The target is a GNAT family N-acetyltransferase from Gammaproteobacteria.

Target sequence: MKPYACVGNMRLERLRGWTHLQLARSVGDITLNQHSFEIEEATSQTLTEFTALHAGAFHISPEHRQLSQASFAGLMSDERLKIYVLKAEGLVVAGALVYLASNGVAYLGTAATQKNARGLGYHRALISHRIQQAKKHGSFVIAATALPGSQSRRNLQRTGLVPCHTQALYRLADNGSMHLQERQLLAQSGQAD

Starting binder: MKIKKLVIFDDDIKVKDISPTSAEVIAPKELASEVIFRLLSNGINLLGRREDDKYAYIIVSYR

Here is the predicted structure of the unmutated complex.
Amino acid sequence: MKPYACVGNMRLERLRGWTHLQLARSVGDITLNQHSFEIEEATSQTLTEFTALHAGAFHISPEHRQLSQASFAGLMSDERLKIYVLKAEGLVVAGALVYLASNGVAYLGTAATQKNARGLGYHRALISHRIQQAKKHGSFVIAATALPGSQSRRNLQRTGLVPCHTQALYRLADNGSMHLQERQLLAQSGQAD
Amino acid sequence: MKIKKLVIFDDDIKVKDISPTSAEVIAPKELASEVIFRLLSNGINLLGRREDDKYAYIIVSYR
Repeated sequence: MKPYACVGNMRLERLRGWTHLQLARSVGDITLNQHSFEIEEATSQTLTEFTALHAGAFHISPEHRQLSQASFAGLMSDERLKIYVLKAEGLVVAGALVYLASNGVAYLGTAATQKNARGLGYHRALISHRIQQAKKHGSFVIAATALPGSQSRRNLQRTGLVPCHTQALYRLADNGSMHLQERQLLAQSGQAD
Repeated sequence: MKIKKLVIFDDDIKVKDISPTSAEVIAPKELASEVIFRLLSNGINLLGRREDDKYAYIIVSYR
């Protein structure tokens, strides 16, 4: 494995934090399509609606739903983590997260769409919106994790993200380059990004 | 227990197994949101969270 991941000519330095990428692309190489959907940053009220959609998509048992909601609510205080919801007819029908890491990478994740509202372009709109917001906040790389063969992966690749593999760890005991093998980040049994 | 197969953690992050389907993830506070985002993005449920002066303690479930 190389000491860094490449997407096109993009190179990532070893930094603290998340460096394991499955899909990535330079922001400058992505052309975003316009959409007319109502997408906004989550509020306390719309976050509750999104958490319910997320619980269904990720098969969270009823006994854990209150804790899941509290965990999402706790994330709203972090400036680097943005939660977006998509509304149709006044109701939250989809949502997704982006993490704007200090290393300049924006990580797309945790997308969920109401089951009876799939196929309406909501996920692709949320991808475009999160990339647009990442660009506005100075990110230069977009990254995501999605199961091979999933609709989420196809949507990400249609947007312009390409397969990418990174070294799992290269503590700068680099002594010139020591690096470890990647580990696949795989846990999404439902739709995620 | 399979959390290490699901999420790769830096040396600064400790994982303590609680049961076959749950664990405590201990991260420096400045990394907490990044760790939580990574866990959620991999479908790992958060059962609880607390913090002290230096660390976040995140209880997770992955069934």

Every structure and binding outcome here is predicted, and none has been measured.

We begin with D11K/A32R/S41D, and predicted affinity increases. The binder settles into a shifted pose. On its first helix, R32 forms a salt bridge with target D78, where alanine had no steady contact. D41 keeps serine's hydrogen bond to target T110 and also bonds to that residue's backbone. Position 11, in a loop, has no stable partner before or after. The new polar contacts plausibly help, but we cannot divide the credit. All three mutations go into the running best.

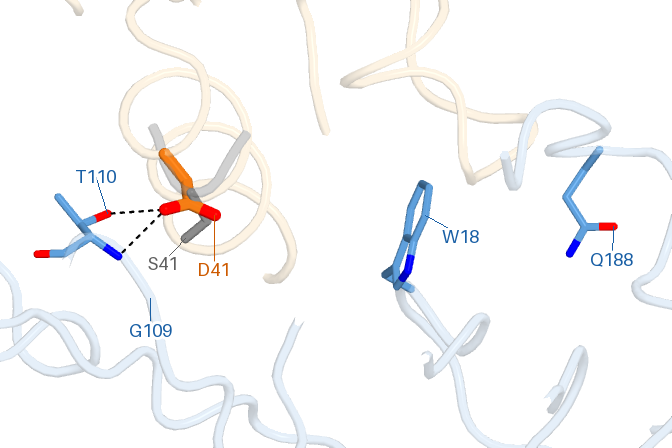
S41D near target G109 and T110, with the old side chain in gray, the new one in orange and target residues in blue. The close-ups each come from a single predicted structure, whose polar contacts are dashed; a bond that most other predictions lack is treated as absent in the text.

Next comes F9M, and predicted affinity decreases sharply. The binder's loop residue F9 rests against target G17 and W18; with methionine, no reliable complex emerges. A flexible chain may be a poor substitute for a flat ring beside tryptophan.

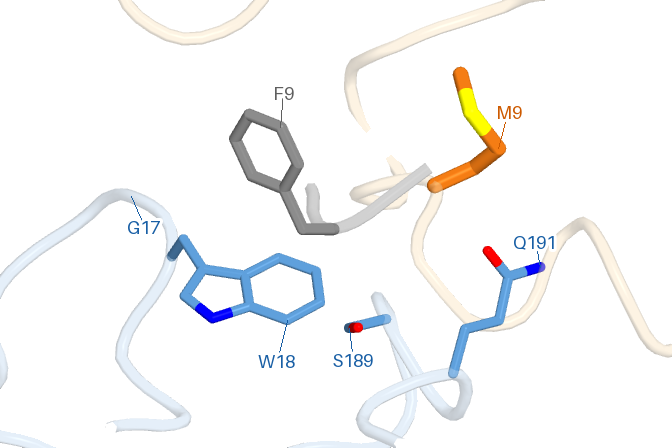
F9M overlaid on the earlier pose, near target G17 and W18.

E34S also brings a large decrease in predicted affinity, leaving the binder's placement uncertain. From the helix, E34 lies against target G17, W18 and Y99 and hydrogen-bonds to the W18 backbone. Serine is probably too short to do the same.

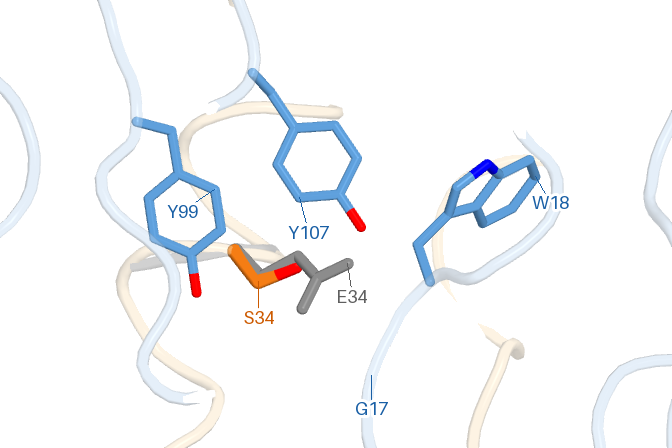
E34S overlaid on the earlier pose, with target G17, W18, Y99 and Y107.

With E30H/E34H/L46M, predicted affinity decreases steeply, and again there is no dependable pose. This mutant replaces E30, which forms a salt bridge with target R16, along with E34 and the strand residue L46, which contacts target S71. Histidine lacks glutamate's negative charge, but any of the mutations could be responsible.

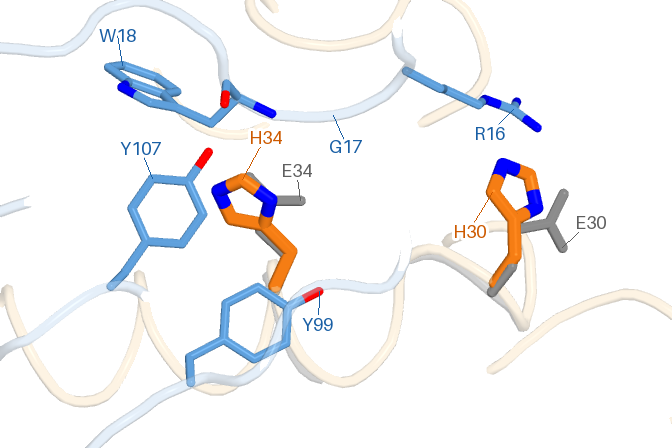
E30H and E34H overlaid on the earlier pose, near target R16, W18 and Y99.

Now take N45F, for which predicted affinity increases. On the binder's third strand, asparagine touches L67 and S68 of a target helix. Phenylalanine keeps both and reaches target H64, suggesting that this patch suits a broad, nonpolar ring. Binder L40 meanwhile trades target F72 for S71. F45 joins the running best.

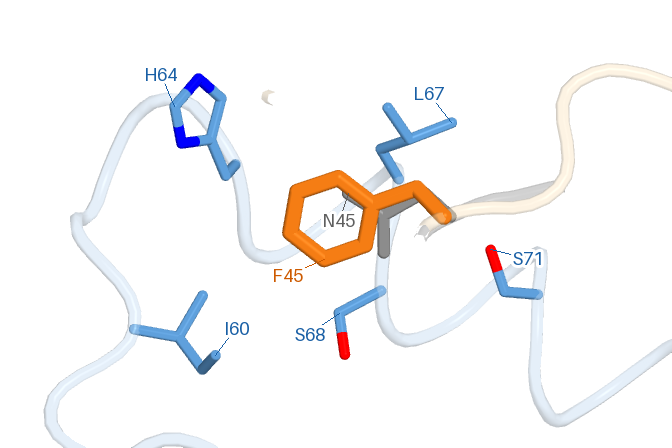
N45F among target I60, H64, L67, S68 and S71.

S61E decreases predicted affinity. On the binder's fourth strand, serine only grazes target L67, while glutamate makes fuller contact. But the pose moves, and binder D10, D12 and E30 lose their salt bridges to target R16. The local gain seems not to cover that cost.

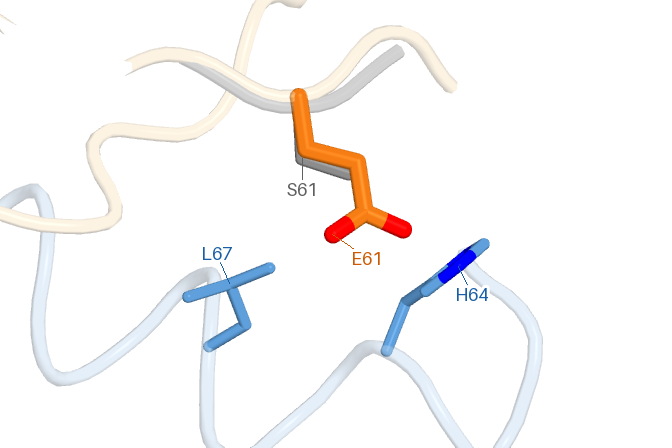
S61E beside target H64 and L67, with the old binder overlaid on the new pose.

Predicted affinity decreases with D12Y too. The binder's loop aspartate pairs with target R16, whereas the uncharged tyrosine finds no lasting partner. As the binder shifts, D10 also loses R16, and F9 leaves target G17 and W18. Removing the charge may loosen the whole loop in this pose.

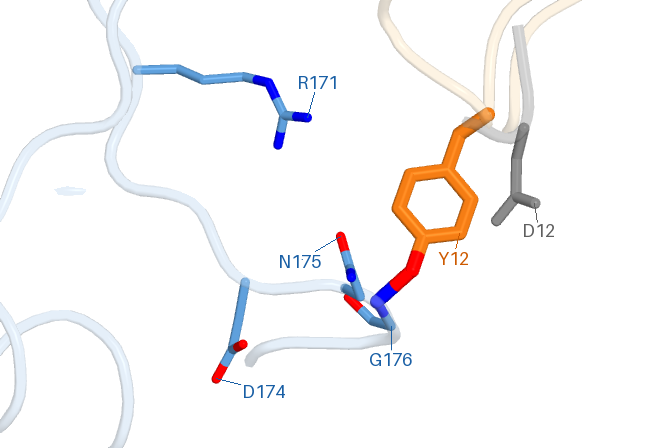
D12Y near target R171, D174 and N175, with the old binder overlaid on the new pose.

For S33E/I36S/L47I, the decrease in predicted affinity is large, and no pose can be trusted. In the running best, the helix's S33 hydrogen-bonds to target D78 and touches L81 and Y99, while I36 meets target L81 and the strand's L47 meets target L67. Glutamate could repel D78, and serine gives up nonpolar surface, but neither effect is isolated.

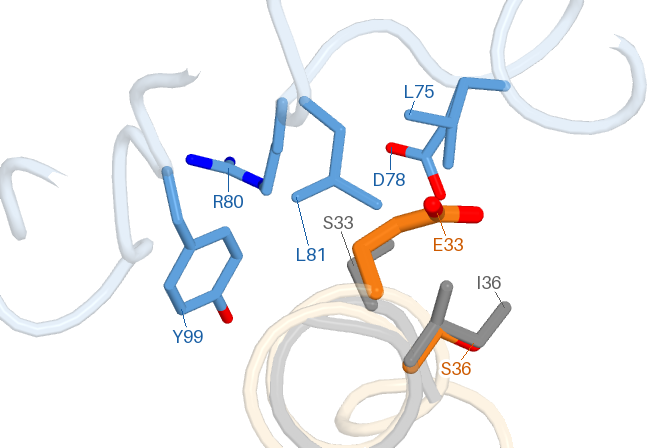
S33E and I36S overlaid on the earlier pose, near target D78, L81 and Y99.

D41Y sends predicted affinity far down, with no convincing complex. Binder D41 sits against target G109 and hydrogen-bonds to T110. Serine and aspartate both make a hydrogen bond here, so tyrosine is probably too bulky for a site so close to the target's backbone.

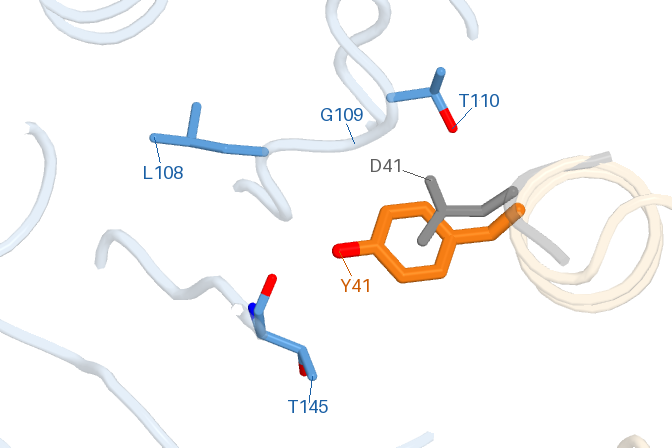
D41Y overlaid on the earlier pose, with target L108, G109, T110 and T145.

With R49F, predicted affinity increases. Arginine, on the third strand, hydrogen-bonds to the backbone of target G74. Phenylalanine instead lies across target S71, G74 and L75, where glycine's lack of a side chain likely leaves room for a ring. The binder repositions: its I36, F37 and L40 pick up target L75, L108 and F72, respectively. Its F9 leaves target G17 and W18, and D10 loses target R16, so those loop contacts appear dispensable in the new pose. F49 is carried forward.

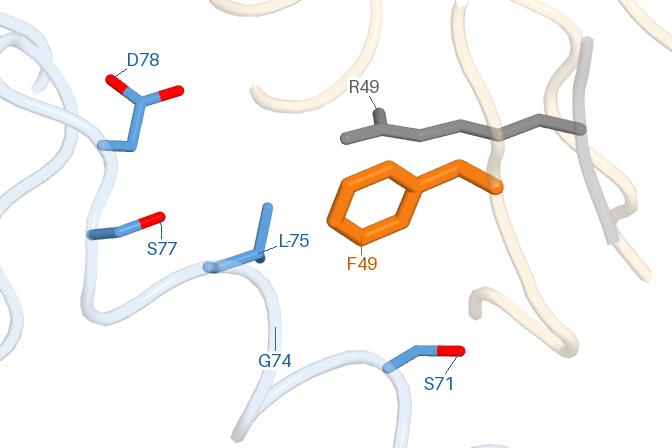
R49F beside target S71, G74 and L75.

Reverting position 45 with F45N causes a large decrease in predicted affinity. Phenylalanine now contacts target I60 and H64, and asparagine keeps only I60. The binder moves, and its F49 loses target S71, which suggests that one ring helps seat the other.

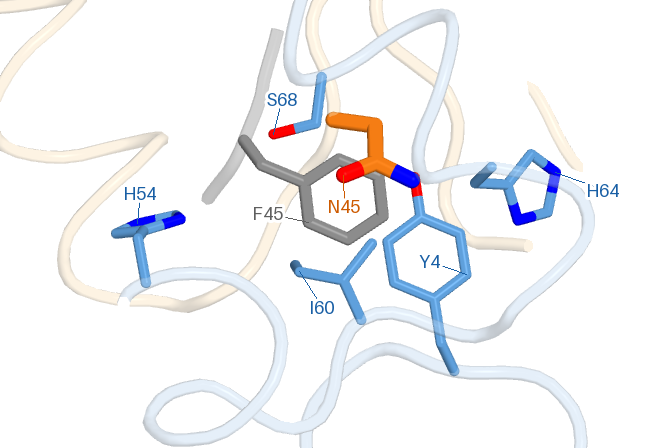
F45N with target H54, I60, H64 and S68.

I3V removes just one carbon, yet predicted affinity decreases greatly. Neither residue at this binder loop position touches the target consistently. The pose shifts, and binder R63 exchanges its hydrogen bonds to target S61 for one to the H59 backbone. The contacts do not explain why.

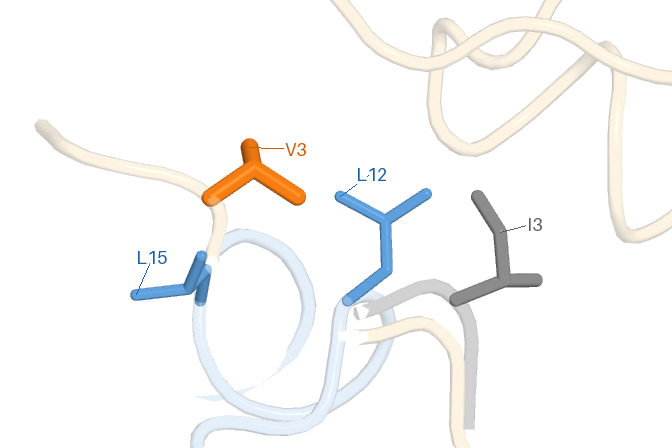
I3V near target L12 and L15, with the old binder overlaid on the new pose.

R32K keeps the positive charge, but predicted affinity decreases sharply and the binding pose becomes uncertain. Arginine's longer reach and forked tip may suit its salt bridge with target D78 better. Still, the starting binder docks with alanine here, so that bridge is unlikely to be the whole explanation.

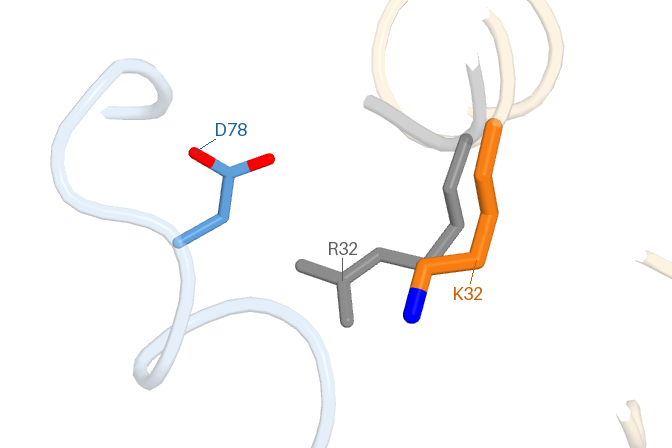
R32K beside target D78.

L40V also produces a steep decrease in predicted affinity, without a credible pose. Leucine extends from the binder's helix to target F72, and the shorter valine may fail to reach it. Valine is also less favorable in helices.

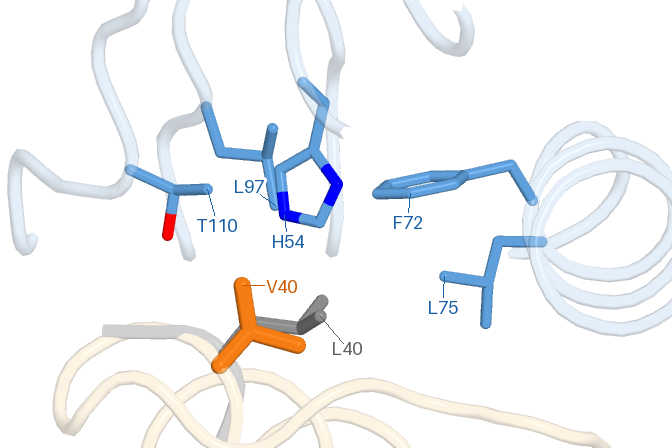
L40V overlaid on the earlier pose, near target F72, L75 and L97.

One helical turn away, I36V leaves predicted affinity essentially unchanged. Despite a shift in pose, valine touches target L75 and L81 just as isoleucine does, so the extra carbon seems unnecessary. The running best keeps I36.

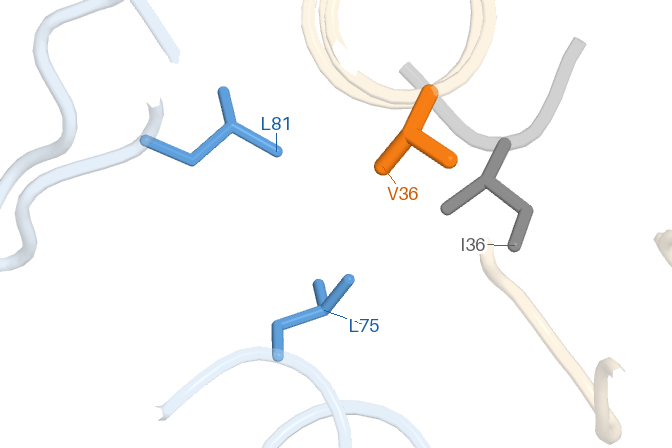
I36V against target L75 and L81.

For D12S/I36V/F45N, predicted affinity decreases substantially, and the binder has no reliable placement. Its D12 has no steady target contact by now, and I36V alone is neutral. Losing the ring against target I60 and H64 is the likeliest cause, since F45N is costly by itself.

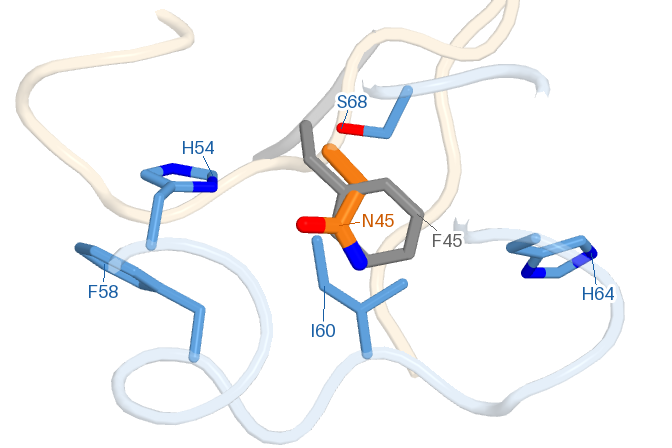
F45N from the triple mutant overlaid on the earlier pose, near target I60 and H64.

F49I gives a large decrease in predicted affinity. Isoleucine holds none of the ring's contacts with target S71, G74 and L75, and in the altered pose binder R63 loses a backbone hydrogen bond to target S61. Being nonpolar is apparently not enough.

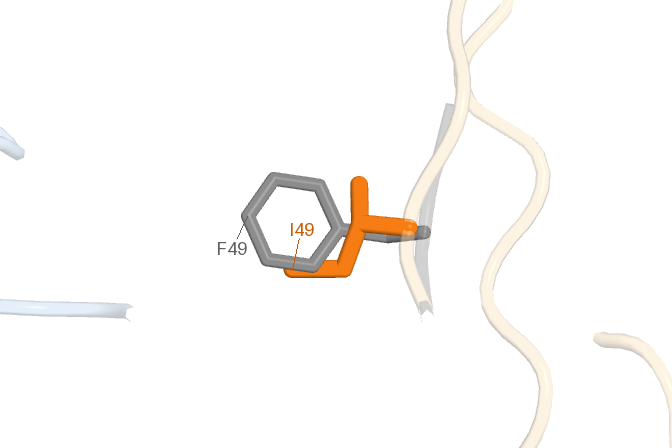
F49I with the old binder overlaid on the new pose and no target residue close enough to draw.

With F49Q, predicted affinity likewise decreases heavily. Glutamine makes no persistent target contact. The binder slides, its backbone hydrogen bond to target S71 passes from G48 to L46, and its R63 lets go of target S61. Taken with arginine and isoleucine, this points to the value of a flat aromatic face at position 49.

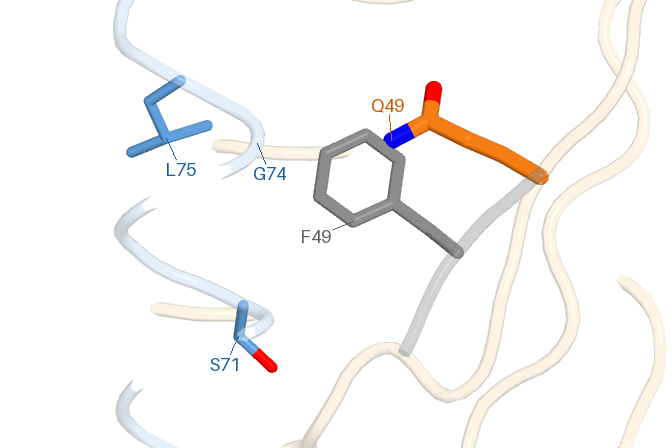
F49Q near target S71, G74 and L75.

The best design overall carries D11K/A32R/S41D/N45F/R49F. Its interface is confidently modelled, and its predicted affinity is far above that of the starting binder.

Final binder: MKIKKLVIFDKDIKVKDISPTSAEVIAPKELRSEVIFRLLDNGIFLLGFREDDKYAYIIVSYR

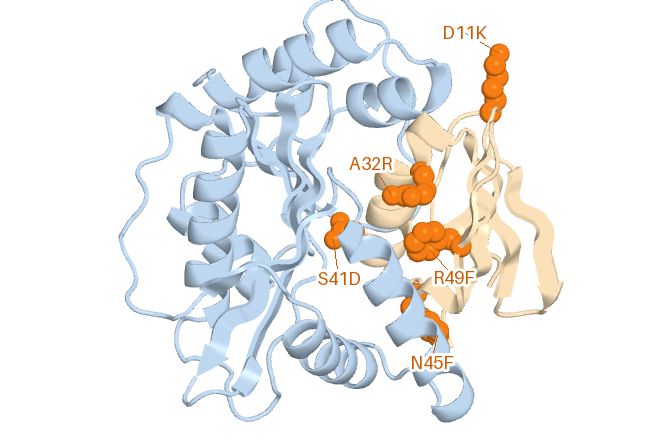
The whole final complex, with the target in pale blue, the binder in pale orange and the side chains that differ from the start as orange spheres.

So what does this target want? Along the binder's third strand, the predictions favor phenylalanine at 45, against target I60 and H64, and at 49, over target S71, G74 and L75. Between them, binder L46, L47 and G48 add packing and a backbone hydrogen bond.

On the helix, they favor arginine at 32 for target D78, leucine at 40 for target F72, and a compact hydrogen-bonding residue such as aspartate at 41 for target T110. Position 36 accepts isoleucine or valine against target L75 and L81. Binder S33, E34 and F37 all meet target Y99, and F37 also spans L81 and Y107 to G109, though that ring is never varied.

The predictions argue against giving up either strand ring, shortening 34 or 40, or putting tyrosine at 41. They also disfavor glutamate at 61 and, in the earlier pose, methionine at 9 or tyrosine at 12. Even conservative swaps deserve caution, since R32K and I3V both bring large decreases in predicted affinity.